The target is dephospho-CoA kinase from Methylophaga: MLRVGLTGGAASGKSTVCKLLAEGGAKIIDADRLAKELSAPDQPAWRSILQTFGNQYALDDGQLDRKALRELIFTDEAARSKLEQILHPPIRKAIIAQMHNATADLVVIAVPLLIEAQMQDLFDRILVITADDKVKQQRLQQRDAISPQLARQILNAQIDEQRRLHYADDIIDNNHSQHALASQVEMLLKVYRQHCHFNKPAQ

The starting binder is a nanobody (VHH): QVQLQESGGGLVQPGGSLRLSCAASGDISGLLRTGWYRQSPGKQRELVATITNFGIAYHVYSVKGRFTISRENAKNAWYLQMNSLKPEDTGVYYCHARDKNREHSWGQGTQVTVSS

The site combines a target stretch from Q162 to H176, which includes the acidic D169, D170 and D173, with the F123–I126 segment and a helical face carrying L188, V191, Y192 and H195. The nanobody meets it with all three CDRs and part of its framework. Numbering is sequential along each chain, with no antibody scheme applied. All structures and binding effects here are computed, not measured.

The predicted binding call for R98Q is a large loss. In the binder's CDR3, R98 lies against target Y167, hydrogen bonds to its backbone and forms a salt bridge with D169. Glutamine only grazes A168 and D169. Being shorter and neutral, it probably lacks both the reach and the charge this spot needs.

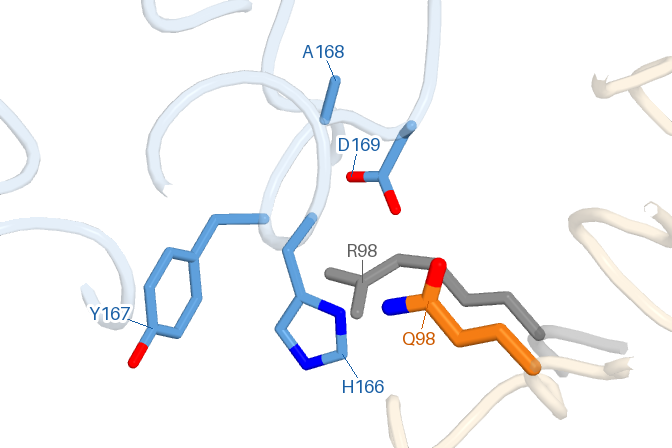
R98Q beside target Y167, A168 and D169, with the old side chain in gray, the new one in orange and target residues in blue. In every panel, a dashed line is a polar contact in that particular model; the description keeps to bonds found in a majority of the models.

When it comes to L32Y, predicted binding stays about where it was. The CDR1 leucine just brushes target R125, while tyrosine rests against it. However, binder R102 loses its D169 salt bridge and its hydrogen bond to the D124 backbone, picking up contact with Q120. The changes may cancel, and L32 stays.

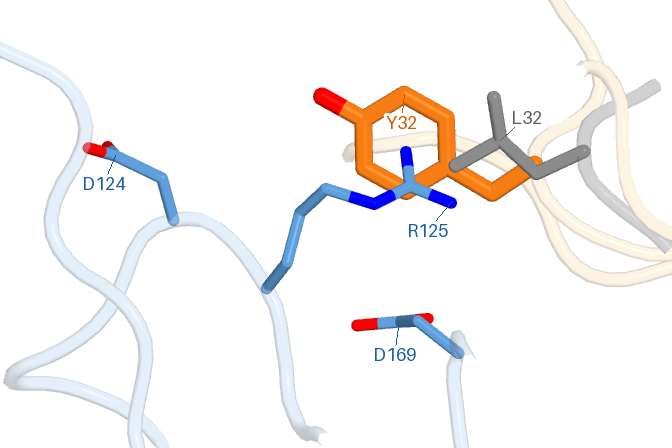
L32Y with target D124, R125 and D169.

Following N53D, the modelled complex is more stable. N53, in CDR2, has no lasting contact with the target, but aspartate forms a salt bridge with target R125. The two side chains are nearly the same size, so the new charge pair is the likely reason. This mutant becomes the running best.

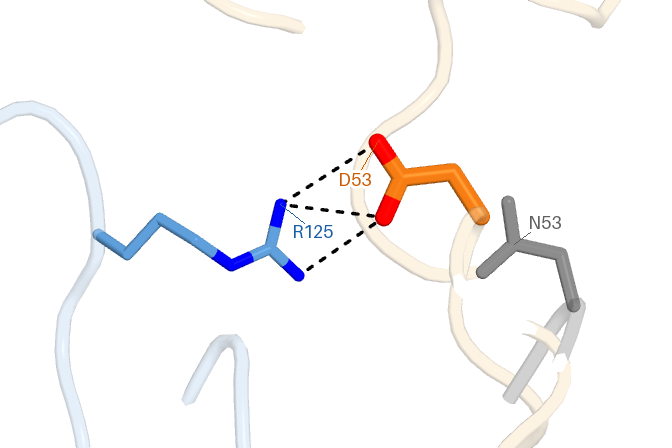
N53D with target R125.

With Y58R in place, the binder is predicted to fall far short of the running best. The CDR2 tyrosine covers target T130, L165, I171 and D173. Arginine keeps only I171 from that set, and binder I56 loses touch with M187. New hydrogen bonds to the I171 backbone and Q184 apparently cannot replace a broad ring on this partly hydrophobic surface.

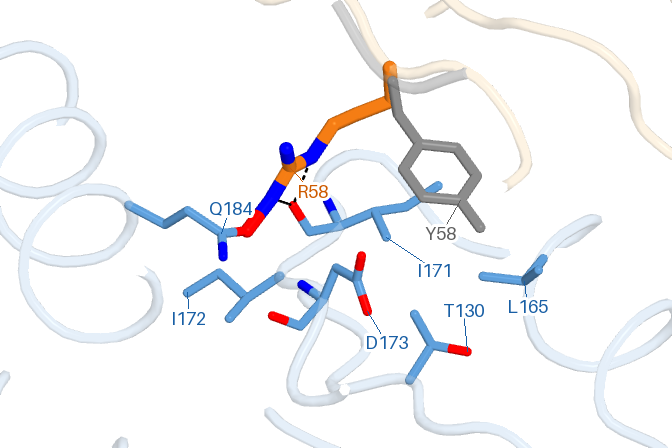
Y58R with target T130, L165, I171, D173 and Q184.

For F54T, the computed call is a large loss. In the running best, this CDR2 phenylalanine nestles against target R125, V191, Y192 and H195. Threonine reaches only V191, which suggests that a small, partly polar side chain leaves too much of the patch uncovered.

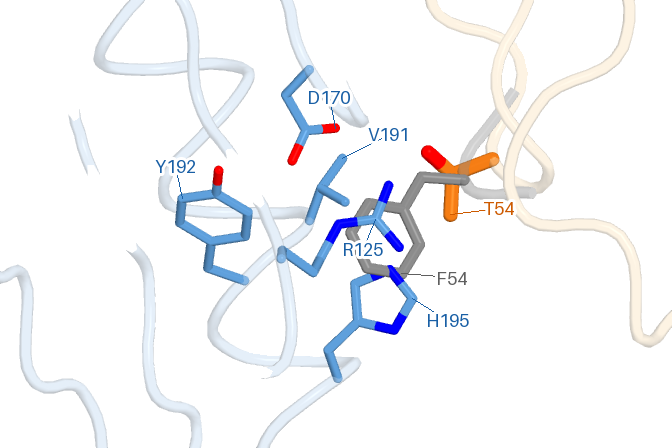
F54T with target R125, V191, Y192 and H195.

As for Y58L, predicted binding gets worse. Leucine retains the tyrosine's contacts with target T130, L165 and D173 but misses I171. Binder R33, F54 and I56 each find a new contact, yet F54 comes away from R125, Y192 and H195. The tyrosine may therefore help seat the rest of CDR2.

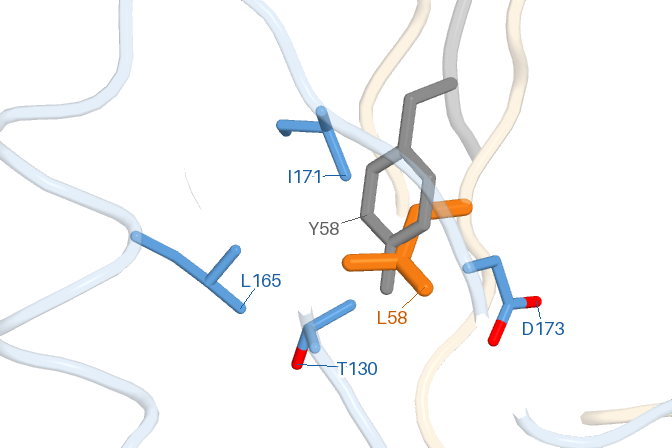
Y58L with target T130, L165, I171 and D173.

After R98K, the complex is predicted to be more stable. Lysine keeps the salt bridge with target D169 and the hydrogen bond to the Y167 backbone. It no longer lies against Y167 as arginine does, but it adds a hydrogen bond to the A168 backbone. Taken with R98Q, this suggests that positive charge matters here and that a compact ammonium tip fits the backbone carbonyls better. K98 joins D53 in the running best.

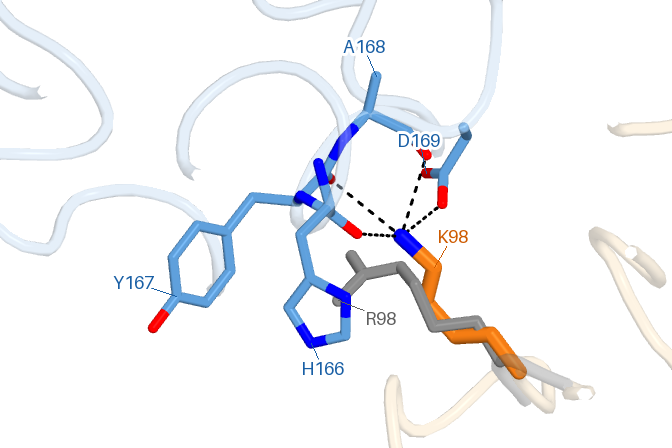
R98K with target Y167, A168 and D169.

Carrying R33S, the binder is expected to underperform the running best. R33, in CDR1, hydrogen bonds to the backbone of target L165, H166 and A168 and leans on D169. Serine holds none of these contacts, presumably because it is too short to reach.

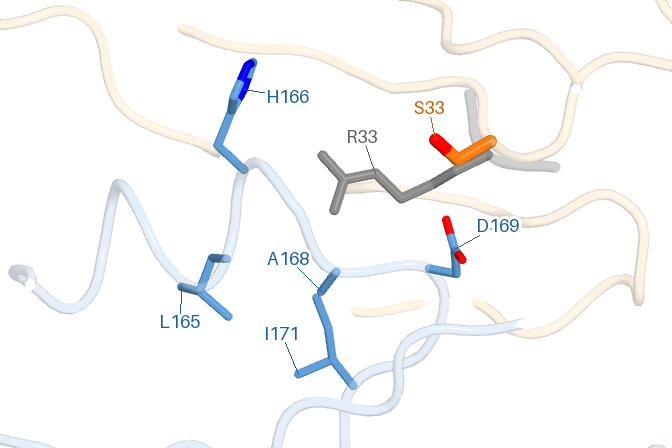
R33S with target L165, H166, A168 and D169.

The predicted call for N101D is essentially no change. Neither asparagine nor aspartate at this CDR3 position engages the target in any sustained way, so the added charge seems to have no partner. N101 stays.

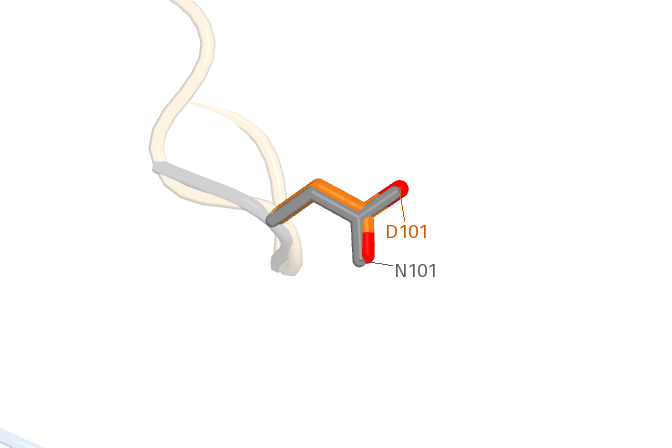
N101D, with no target residue near enough to be drawn.

Now, with R33E, computed binding gets much worse. The arginine's hydrogen bonds to the target backbone disappear, and glutamate merely skims A168 and D169. It cannot donate to carbonyls, and it brings negative charge toward D169, which plausibly explains why it costs more than serine.

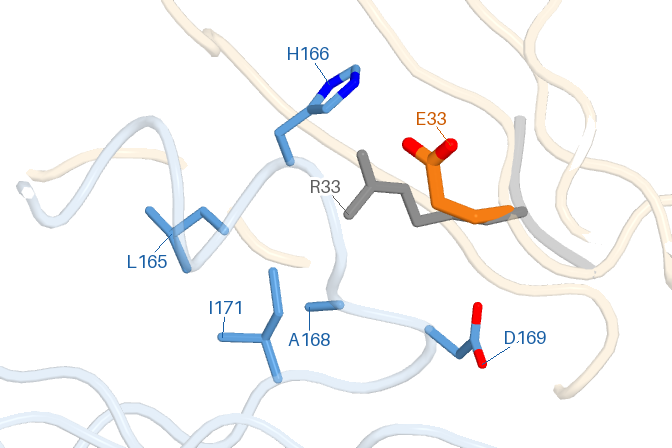
R33E with target L165, H166, A168 and D169.

Following A57I, the modelled complex gains stability. Neither alanine nor isoleucine at this CDR2 position makes steady contact with the target. Elsewhere, binder Q44 now meets target Q162 and I56 meets D170, while R33 loses its hydrogen bond to the H166 backbone. The branched side chain might steady the loop, but the contacts don't clearly explain the result. I57 is carried into the running best.

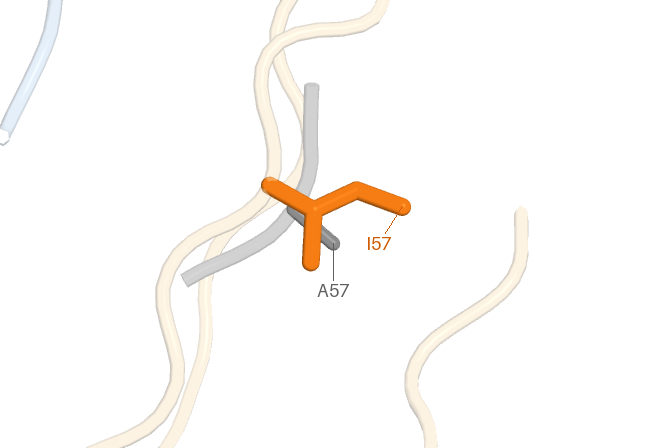
A57I, with no target residue close enough to show.

With F54N in place, the binder is predicted to trail the running best by a wide margin. Asparagine keeps target V191 and hydrogen bonds to D170, but gives up R125, Y192 and H195. Binder I56 also loses D170 and V191, and binder D53 ends up near the like-charged D170. As with threonine, the likely problem is lost hydrophobic bulk.

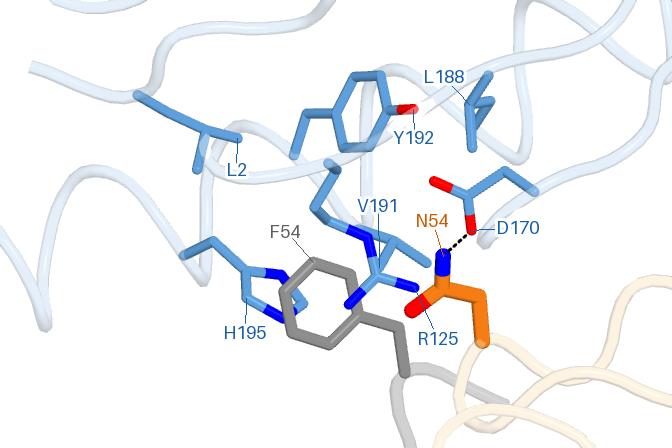
F54N with target R125, D170, V191, Y192 and H195.

For H104Y, the computed call is about even. The CDR3 histidine sits against target H166 and hydrogen bonds to it. Tyrosine also sits there, bonding to the H166 backbone instead. Either polar ring seems to serve, and H104 is retained.

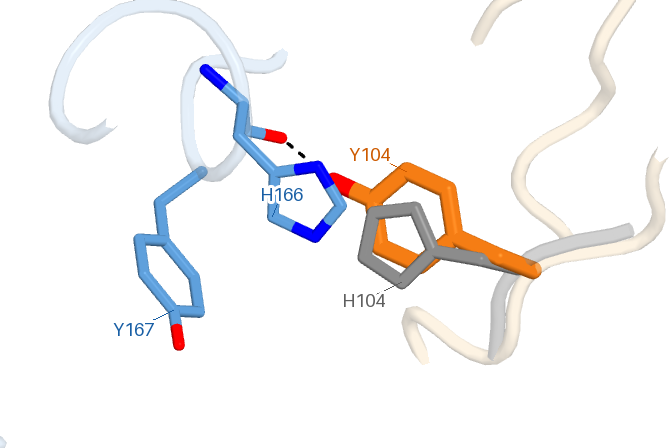
H104Y with target H166 and Y167.

When it comes to Y58M, predicted binding gets worse. In the running best, the tyrosine touches target T130 and I171. Methionine keeps only I171, and binder K64 loses its salt bridge with D173. Together with leucine, this suggests that hydrophobicity alone is not enough and that the ring's shape counts.

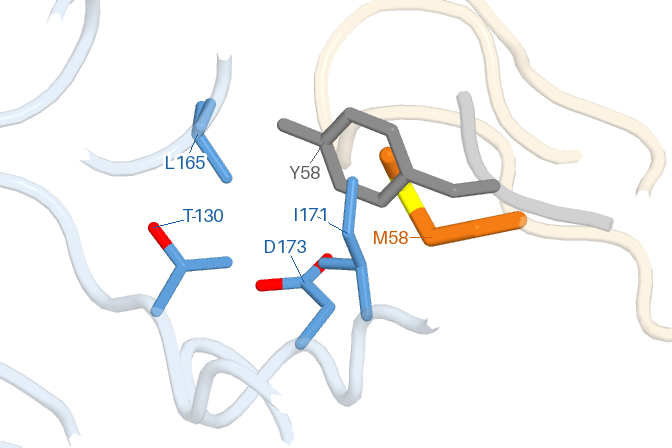
Y58M with target T130, I171 and D173.

After F54L, the modelled complex is about equally stable. Leucine loses target V191 but keeps R125, Y192 and H195, the very residues that threonine and asparagine give up. A sizeable hydrophobic side chain seems sufficient here, even without a ring. With no clear gain, F54 stays.

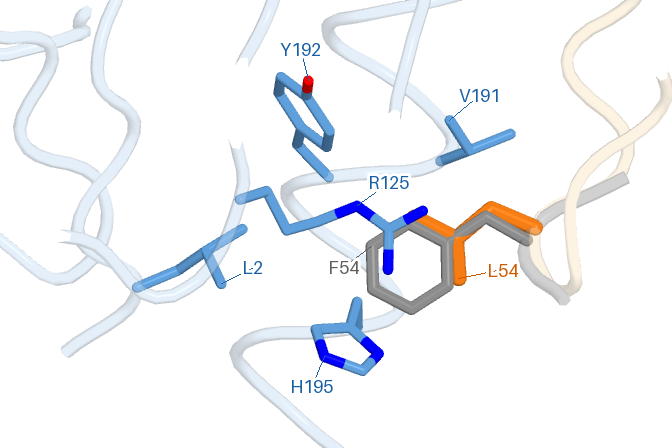
F54L with target R125, V191, Y192 and H195.

The best design overall carries N53D, A57I and R98K. It is predicted to bind far better than the starting nanobody, and its interface is modelled with confidence.

Its sequence is: QVQLQESGGGLVQPGGSLRLSCAASGDISGLLRTGWYRQSPGKQRELVATITDFGIIYHVYSVKGRFTISRENAKNAWYLQMNSLKPEDTGVYYCHAKDKNREHSWGQGTQVTVSS

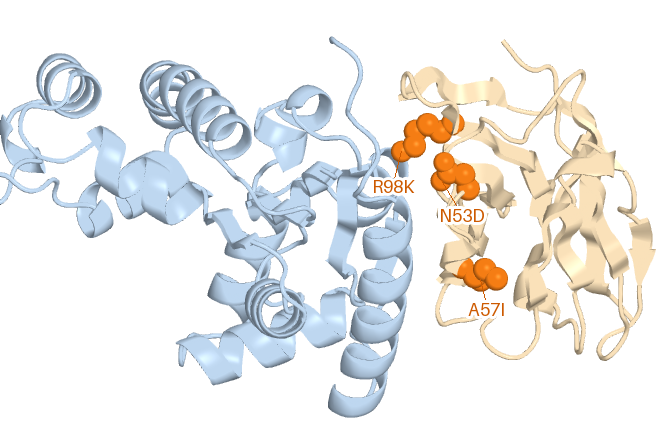
The final complex, with the target in pale blue, the binder in pale orange and side chains that differ from the start as orange spheres.

For this target, the predictions favor positive, hydrogen-bond-donating side chains facing the L165–D169 stretch: arginine at binder position 33, and lysine ahead of arginine at 98. In CDR2 they favor aspartate at 53 to pair with target R125, phenylalanine or leucine at 54 against R125, Y192 and H195, and tyrosine at 58 over T130 and I171. Isoleucine at 57 also helps in the models, apparently indirectly, and either histidine or tyrosine at 104 suits target H166. Binder Y37, L47, I56, K64 and R102 contribute further contacts, though no mutant tests them, while positions 32 and 101 tolerate the substitutions tried.

The predictions disfavor removing the positive charge at 33 or 98, and especially reversing it at 33. They also argue against small polar residues at 54 and against replacing the ring at 58 with a charged or aliphatic chain. At both 54 and 58, a new hydrogen bond is no predicted substitute for the packing it displaces.